# A nanobody against the sulfur carrier protein CysO

The starting design is a 126-residue nanobody set against one side of CysO, an archaeal sulfur carrier protein. All structures here are modelled, and every change in binding is a computer's assessment of a predicted interface rather than a measurement. Residues are numbered sequentially along each chain, not by an antibody scheme.

Target sequence: MKIREIYVRFFGIISSETGHKEIKISTDAKNIGELIVEVCNKYDNLKKRLLSSEDSVLNRHVRCYVNGMDIRLIREYKTRLMDGDKILFLVSFQGG

Starting nanobody: EVQLLESGGGLVQAGDSLRLSCAASGRTSFIYGMGWFRQAPGKEREFVAAINWIGDRTYYADSVKGRFTISRDNAKNTVYLQMNSLKPEDTAIYYCAARTGLPPLGPRDPEAYDYWGQGTQVTVSS

Computed backbone of the complex, before any changes:
């Protein structure tokens, strides 16, 4: 089991509506999909903002970046995590 | 890394009730949802019921709706299957399974589940 220190940041309307700006997580999550579940299980107001009404995927306009790169350009929810990774969630109407 | 342990199976008469339990241990903070599947001799494994950790949704196979209820104990990572009005055709090995991470495949698809228990036998005599 490999514990990683991950930094999760929330920008703009996500931060203002949920009150979360940055969370430092010690986790053995293998990929972004697991990390999102872990965060949403722990923080209900983040779950309500980040996930779709069916709670199965990110909300339509929510984007997730790993070290500045949109996960859609990597492996989506299967994007692997490395120690020290910086994750960013924001709302973008221009990207999609 | 998620271990699932089923219990509660046994031999009962038609019309009886049984309650199955499935305790999850290990990397449980990543569980999106859990479900029950069953397999009768000579048949393919079939979906019975599922419940999501994320959200409030439960799902049932048509053959068990109204008779079976899935529930969970949030504090102990345990899922229960209450089986009422049991019929001989409910005889099967019942397997607990867990889905982790996003996105979940549909809860009725056994390929959506990453972890499986060893199963518990339920036998309903007429």
């Amino acid at each position: 089991m490999k514990i990683r220190e991950i930094y999760v940041r929330f920008f703009g309307i996500i931060s203002s509506e949920t009150g979360h700006k940055e969370i430092k997580i010690s986790t053995d999550a293998k990929n972004i999909g697991e990390l999102i579940v872990e965060v949403c299980n722990k923080y209900d107001n983040l779950k309500k903002r980040l996930l779709s009404s069916e709670d199965s995927v990110l909300n339509r306009h929510v984007r997730c970046y790993v070290n500045g790169m949109d996960i859609r350009l990597i492996r989506e929810y299967k994007t692997r995590l490395m120690d020290g990774d910086k994750i960013l969630f924001l709302v973008s109407f221009q990207g999609g | 890394e998620v271990q699932l342990l089923e219990s509660g199976g046994g031999l009962v008469q038609a019309g009886d009730s049984l309650r199955l339990s499935c305790a999850a241990s290990g990397r449980t903070s990543f569980i999106y949802g859990m479900g029950w599947f069953r397999q009768a001799p000579g048949k393919e494994r079939e979906f019975v019921a599922a419940i999501n950790w994320i959200g409030d949704r439960t799902y049932y196979a048509d053959s068990v709706k109204g008779r079976f209820t899935i529930s969970r104990d949030n504090a102990k990572n345990t899922v229960y299957l209450q089986m009422n009005s049991l019929k001989p055709e409910d005889t099967a090995i019942y397997y607990c399974a867990a889905r982790t991470g996003l996105p979940p495949l549909g809860p009725r698809d056994p390929e959506a589940y990453d972890y499986w228990g060893q199963g518990t036998q339920v036998t309903v005599s007429s």

All three of the binder's recognition loops reach the target. In CDR1, R27 forms salt bridges with the target's D28 and E34, F30 rests against D28, A29, E34 and E38, and Y32 lies over V37, D55 and S56. In CDR2, I54 meets the target's V37, K47 and D55, while R57 hydrogen-bonds to the backbone of S53. CDR3 sets L102 against the target's G33, I36, V37 and Y77, and P104 against S56. From the framework, E1 pairs with the target's K30.

Each variant carries one or two swaps in the binder and is compared with the template, meaning the best design up to that point.

## CDR1 and CDR3 along the helix bearing E34

The first variant combines R27L and S29R in CDR1, and is predicted to bind far more weakly. In the template, R27 makes its salt bridges and also hydrogen-bonds to the backbone of the target's D28, while the backbone of S29 bonds to the target's N41. Leucine offers no charge to the acidic patch, which is a plausible cost. However, the variant has no reliable modelled position, and the two swaps cannot be judged separately.

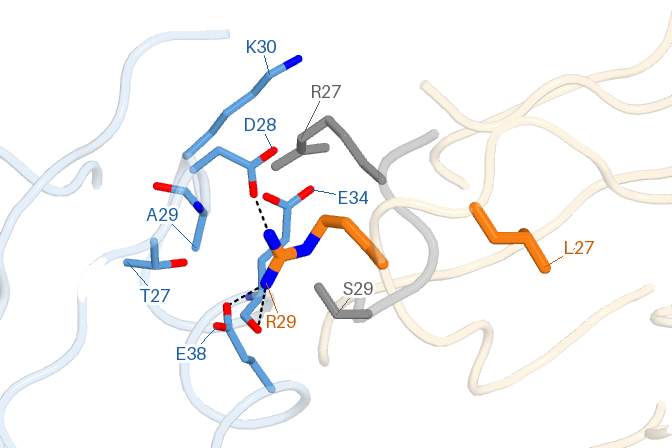
R27L and S29R near the target's D28, K30, E34 and E38, with old side chains in gray, new ones in orange and target residues in blue. These views use one predicted model apiece and draw its polar contacts as dashes; the text counts only contacts that most of the models share.

With F30S in CDR1 and L102M in CDR3, the design ranks much worse. Serine takes away the ring lying across the target's D28, A29, E34 and E38. Methionine puts a longer, more flexible chain where a branched leucine fits against G33, I36, V37 and Y77. The model cannot place this binder with confidence, and either swap could be responsible.

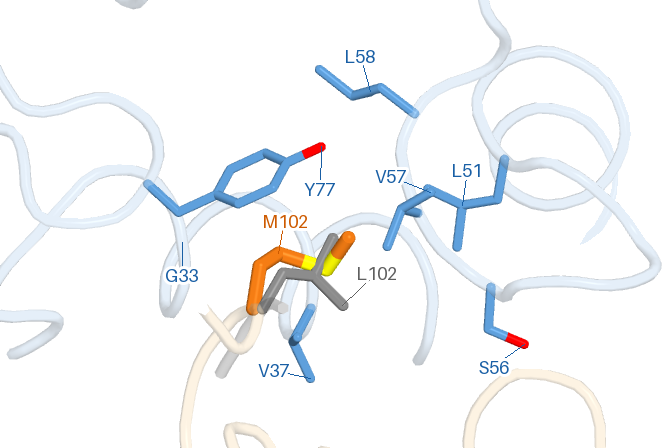
L102M among the target's G33, V37, L51 and Y77.

The single CDR3 swap G101S is computed to be strongly unfavorable. The glycine only grazes the target's G33, E34 and V37, yet with serine no dependable binding arrangement emerges. Glycine fits where a side chain cannot and allows unusual backbone angles, so the loop may need it either to approach the helix or to make its turn.

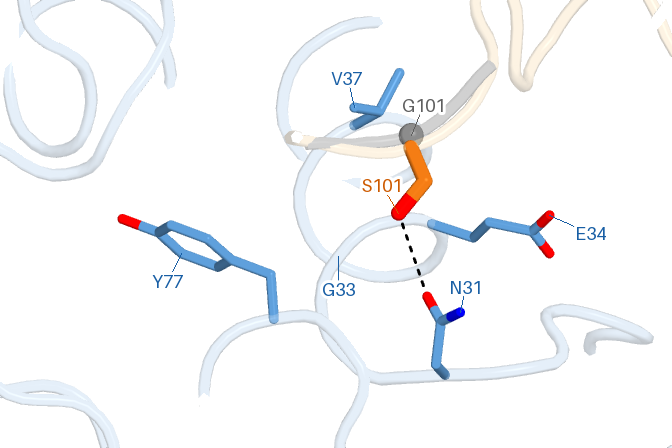
G101S beside the target's G33, E34 and V37.

F30S on its own leaves predicted binding about the same, and the template is kept. Serine still touches the target's E34 but gives up D28, A29 and E38, and the binder's R27 loses its bond to the D28 backbone. The ring evidently matters less than its contacts suggest. This points to L102M, alone or in combination, as the trouble in the earlier pair.

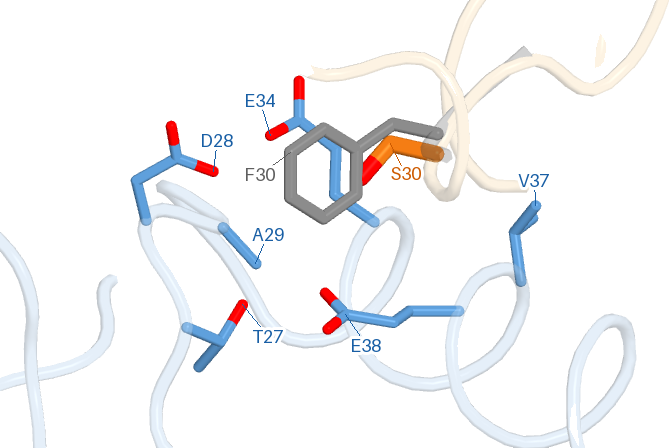
F30S facing the target's D28, A29, E34 and E38.

At the same position, F30R is predicted to bind far worse. Arginine might seem a natural partner for the target's D28, E34 and E38, but the modelled complex is too uncertain to show any pairing. Since serine is tolerated, losing the ring is an unlikely explanation. A long cationic chain may instead fit poorly or interfere with the binder's R27, which already engages these acids.

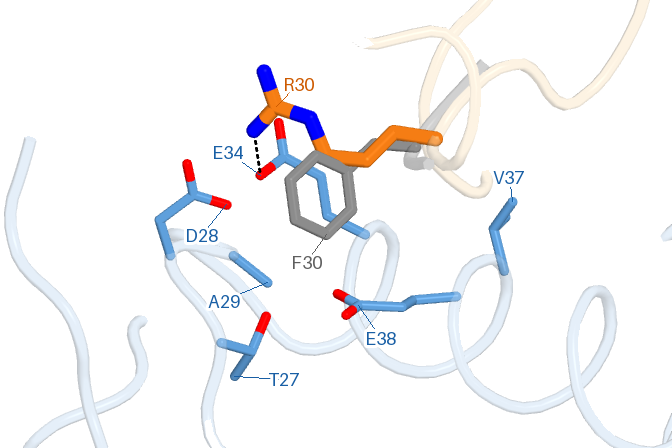
F30R near the target's D28, E34 and E38.

Predicted binding is much weaker for F30Y together with L102F. Tyrosine adds a hydroxyl to the ring beside the target's acidic patch, and phenylalanine enlarges the side chain against G33, I36, V37 and Y77. No trustworthy placement results. Crowding at binder position 102 is a reasonable suspicion, though neither swap is tested alone. The starting design remains the template.

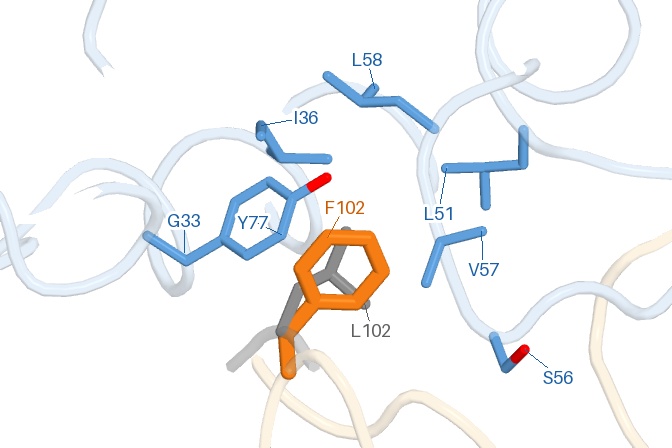
L102F among the target's G33, I36, L51 and Y77.

## Around the target's S56 and D28

The CDR3 swap P103S is predicted to bind more tightly, and this variant becomes the template. Proline merely brushes the target's S56, whereas the backbone of the new serine hydrogen-bonds to both the backbone and the side chain of S56. Proline has no amide hydrogen to donate, so replacing it probably frees the main chain to pair with the target. Next door, the binder's L102 extends its contacts to the target's L51, V57 and L58.

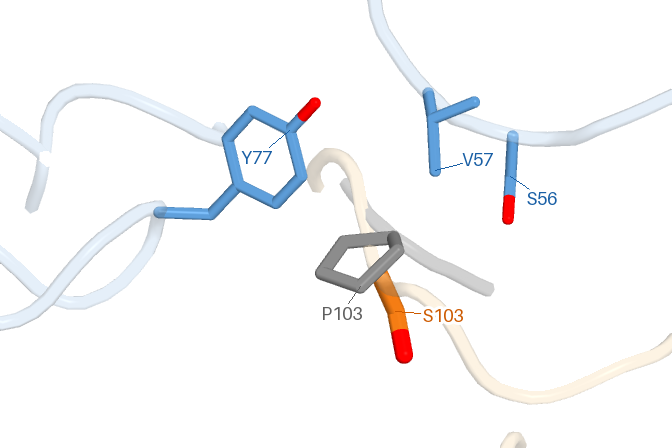
P103S beside the target's S56, V57 and Y77.

A variant with R27K in CDR1 and R99Y in CDR3 ranks far worse. Lysine keeps the salt bridge to the target's D28 but loses the one to E34 and the bond to the D28 backbone. Tyrosine preserves the hydrogen bond that R99 makes to the target's S56 and also leans against that residue, while the binder's R57 and Y59 gain contacts with E54. Arginine's broad guanidinium group can reach several partners at once, which may explain the loss at position 27, but the tyrosine could also contribute.

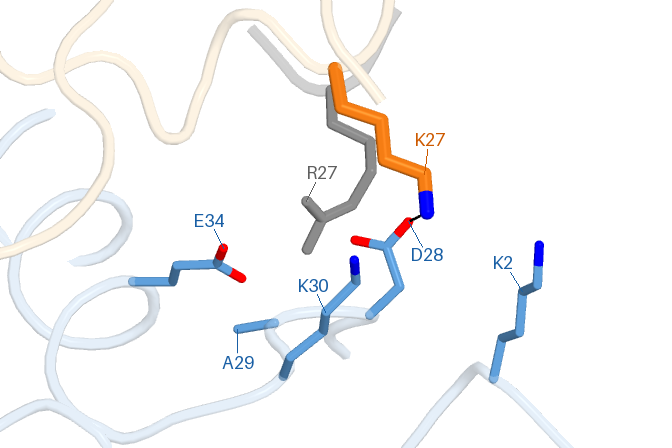
R27K near the target's D28, K30 and E34.

S103A is computed to be unfavorable. Alanine retains the backbone-to-backbone bond with the target's S56, but the other bond to S56 disappears, as does the bond from the binder's Y32 to the target's D55 backbone. An available amide hydrogen therefore seems to be only part of what serine offers. Its hydroxyl may help shape the loop, although the contacts do not show this directly.

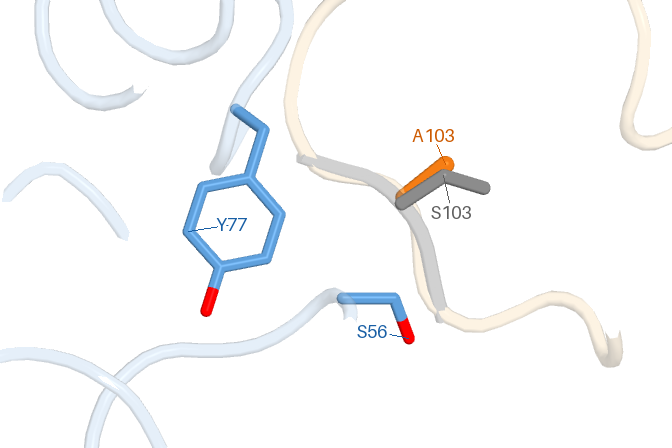
S103A next to the target's S56 and Y77.

With R99Q, predicted binding is stronger, and the swap joins P103S in the template. Glutamine hydrogen-bonds to the target's S56 just as arginine does, so a positive charge is not needed for that contact. The differences appear elsewhere: the binder's T100 now touches and hydrogen-bonds to the target's E34, and Y59 bonds to the backbone of E54. The shorter, neutral side chain may let the surrounding loops settle closer.

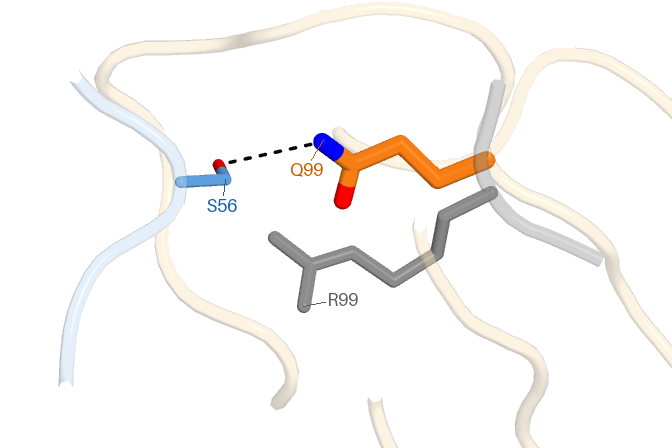
R99Q with the target's S56.

## CDR2 and the neighboring loops

G55Y in CDR2, paired with T100V in CDR3, ranks better, and both swaps are carried forward. Where glycine has no lasting contact, tyrosine lies along the target's K47, S52 and S53 and hydrogen-bonds to the backbone at K47 and L51. The backbone of the binder's I54 also gains a bond to K47. Valine stays against the target's E34 without threonine's hydrogen bond, and the binder's L102 loses its backbone bond to G33 and its contacts with V57 and L58. The surface newly covered by the ring is an attractive explanation, but the gain belongs to the pair.

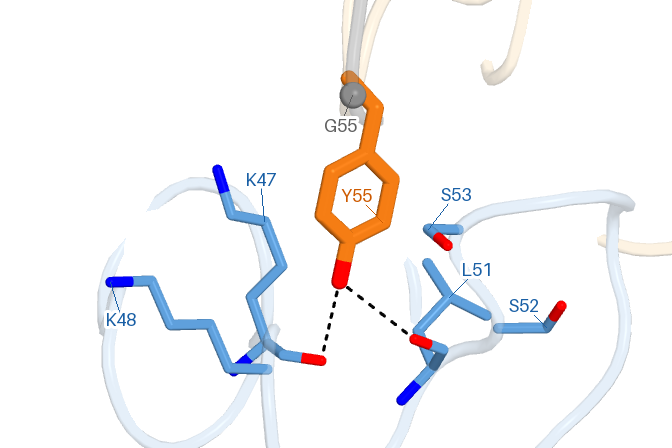
G55Y along the target's K47, L51, S52 and S53.

Combining Y59N in CDR2 with G101K in CDR3 gives a variant predicted to bind far more weakly. Asparagine is probably too short to reproduce tyrosine's bond to the target's E54 backbone, and lysine brings a long chain to the place where glycine skims G33, E34 and V37. The model finds no convincing arrangement. The result agrees with that of G101S, although Y59N may add its own cost.

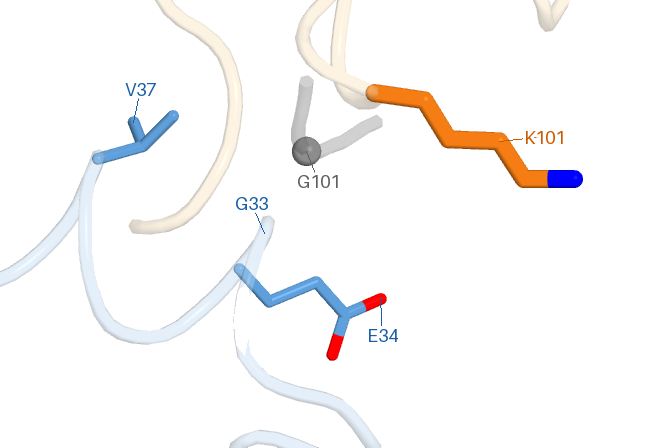
G101K against the target's G33, E34 and V37.

Y59D with G101P is likewise computed to be highly unfavorable, and the binder's position is again uncertain. Aspartate would replace the tyrosine bond with a negative charge near the target's acidic E54. Proline would stiffen the backbone where glycine leaves it free beside the target's helix. Both are plausible liabilities, and this variant does not distinguish them.

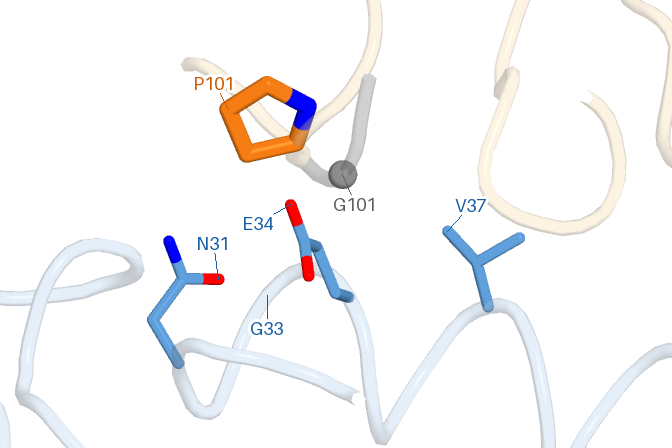
G101P near the target's N31, G33, E34 and V37.

The CDR2 swap W53R ranks about level with the template and is not adopted. Tryptophan has no persistent contact with the target, and arginine makes only glancing contact with N41. A large change in chemistry can pass almost unnoticed when the side chain lies outside the interface.

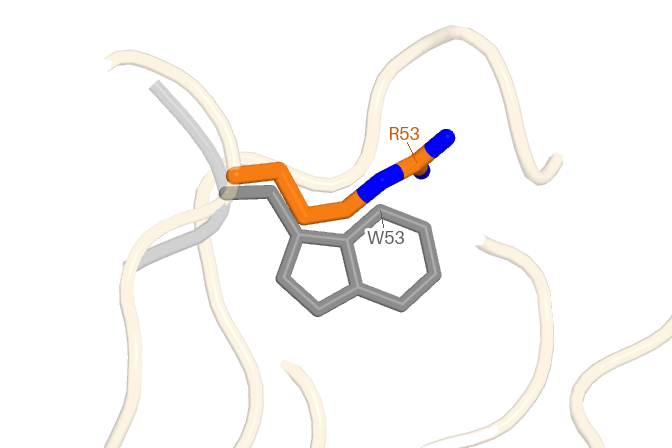
W53R, with no target residue close enough to be drawn.

When S29R in CDR1 accompanies G101S in CDR3, predicted binding is far weaker. Both original residues only skirt the target, and their replacements look productive: R29 forms salt bridges with the target's D28 and E38 and a backbone bond to N41, while S101 bonds to the target's N31. The binder's N52 and Y55 also gain bonds to S56 and the S52 backbone, respectively.

Against this, the binder's R27 loses contact with the target's K30, and Y32 and Y55 lose their bonds to the backbone at D55 and K47. G101S is very costly by itself in the starting design, so it is the likelier cause. Whatever the new salt bridges contribute, they do not compensate.

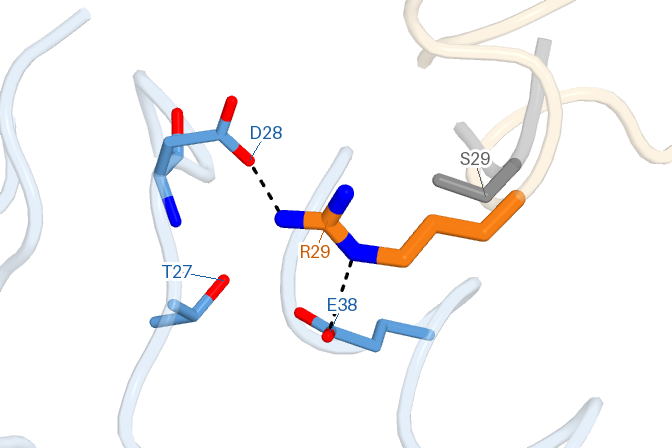
S29R near the target's T27, D28 and E38.

## Side chains facing K78, E34 and K47

D114N in CDR3 makes no appreciable difference to predicted binding, so the template keeps aspartate. The swap removes a salt bridge with the target's K78, and asparagine finds no stable contact in its place. If this ion pair is exposed to water, as seems plausible, solvation would offset much of its value.

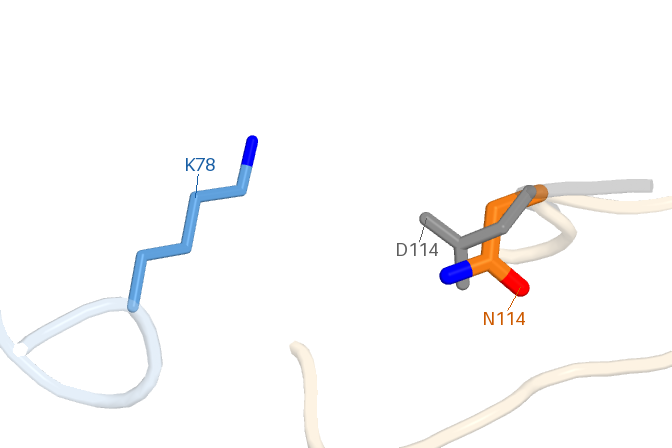
D114N opposite the target's K78.

The CDR3 variant V100H is predicted to bind worse. Histidine trades valine's close contact with the target's E34 for a hydrogen bond, and the binder's L102 regains its backbone bond to G33 and its contact with V57. These added contacts do not explain the decline. Threonine and valine are both compact and branched, so the position may suit that shape better than a ring.

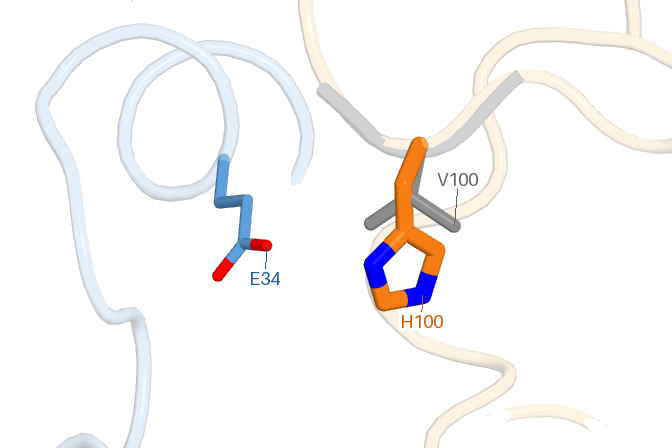
V100H beside the target's E34.

With Y55F in CDR2, predicted binding is essentially unchanged, and tyrosine stays. Phenylalanine cannot make the hydrogen bonds to the target's K47 and L51 backbone, but it lies against K47, K48, L51, S52 and S53. This suggests that the ring supplies most of what the position contributes, or that broader contact makes up for the missing hydroxyl.

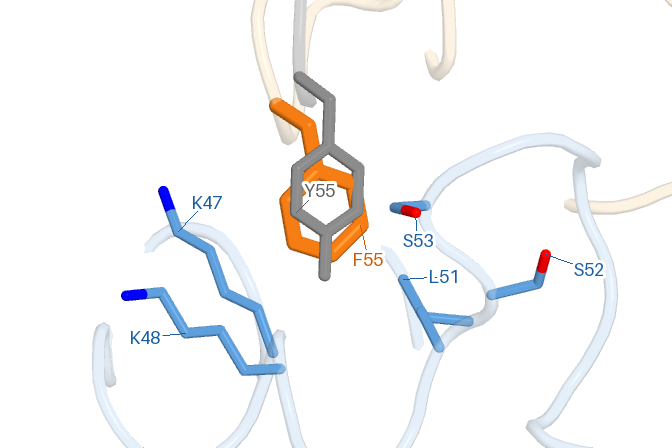
Y55F along the target's K47, K48, L51, S52 and S53.

The adjacent swap I54L ranks much worse. Leucine keeps the backbone bond and the side-chain contact with the target's K47 but no longer reaches L51. The binder's Y55 also loses its bonds to the K47 and L51 backbone and its contact with S52, although L102 recovers its bond to G33. Because Y55F does without those same bonds, their loss is unlikely to be the whole cause. More probably, moving the branch point of the side chain spoils the fit against L51 and shifts the neighboring ring.

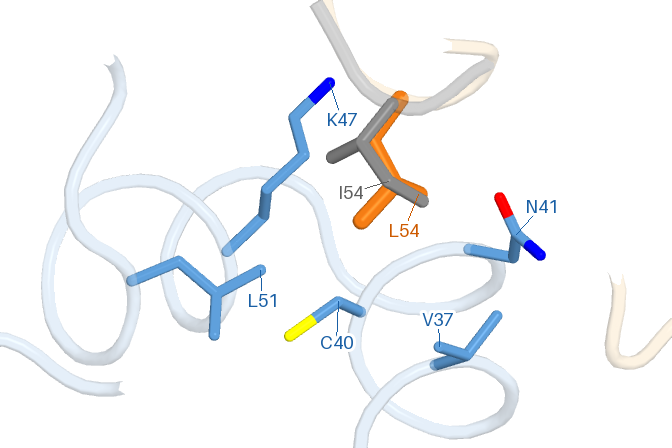
I54L among the target's V37, N41, K47 and L51.

## The interface as a whole

The best design carries G55Y, R99Q, T100V and P103S. It is predicted to bind far more tightly than the starting nanobody, and its interface is modelled with confidence.

Final nanobody: EVQLLESGGGLVQAGDSLRLSCAASGRTSFIYGMGWFRQAPGKEREFVAAINWIYDRTYYADSVKGRFTISRDNAKNTVYLQMNSLKPEDTAIYYCAAQVGLSPLGPRDPEAYDYWGQGTQVTVSS

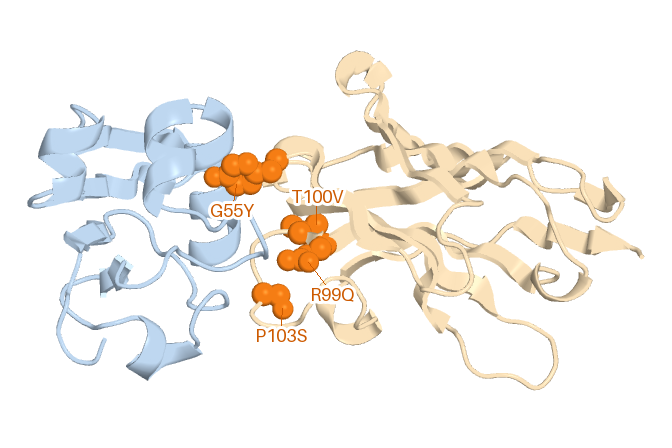
The final complex, with the target in pale blue, the binder in pale orange and the side chains that differ from the start as orange spheres.

The predictions favor a binder whose CDR3 fits closely between the target's E34 helix and S56 loop. This calls for a compact, branched residue such as valine at position 100, glycine at 101, and leucine at 102 against the target's G33, I36, V37, L51 and Y77. At the target's S56, the preferred partners are a neutral glutamine at binder position 99 and serine at 103, whose backbone is free to form hydrogen bonds.

In CDR2, the predictions favor isoleucine at 54 against the target's K47 and L51, with an aromatic ring, tyrosine or phenylalanine, beside it at 55. The binder's R27, which bridges the target's D28 and E34, and Y59, which reaches the E54 backbone, are worth retaining, though like L102 they are only ever changed alongside another swap. There is more freedom elsewhere, since F30S, W53R and D114N each have little computed effect.

The swaps to avoid are any replacement of the binder's G101, leucine at 54, arginine at 30, histidine at 100 and alanine at 103. Although much of this target surface is acidic, no variant that introduces a positive charge improves predicted binding. Close fit and hydrogen bonds involving the backbone appear to count for more.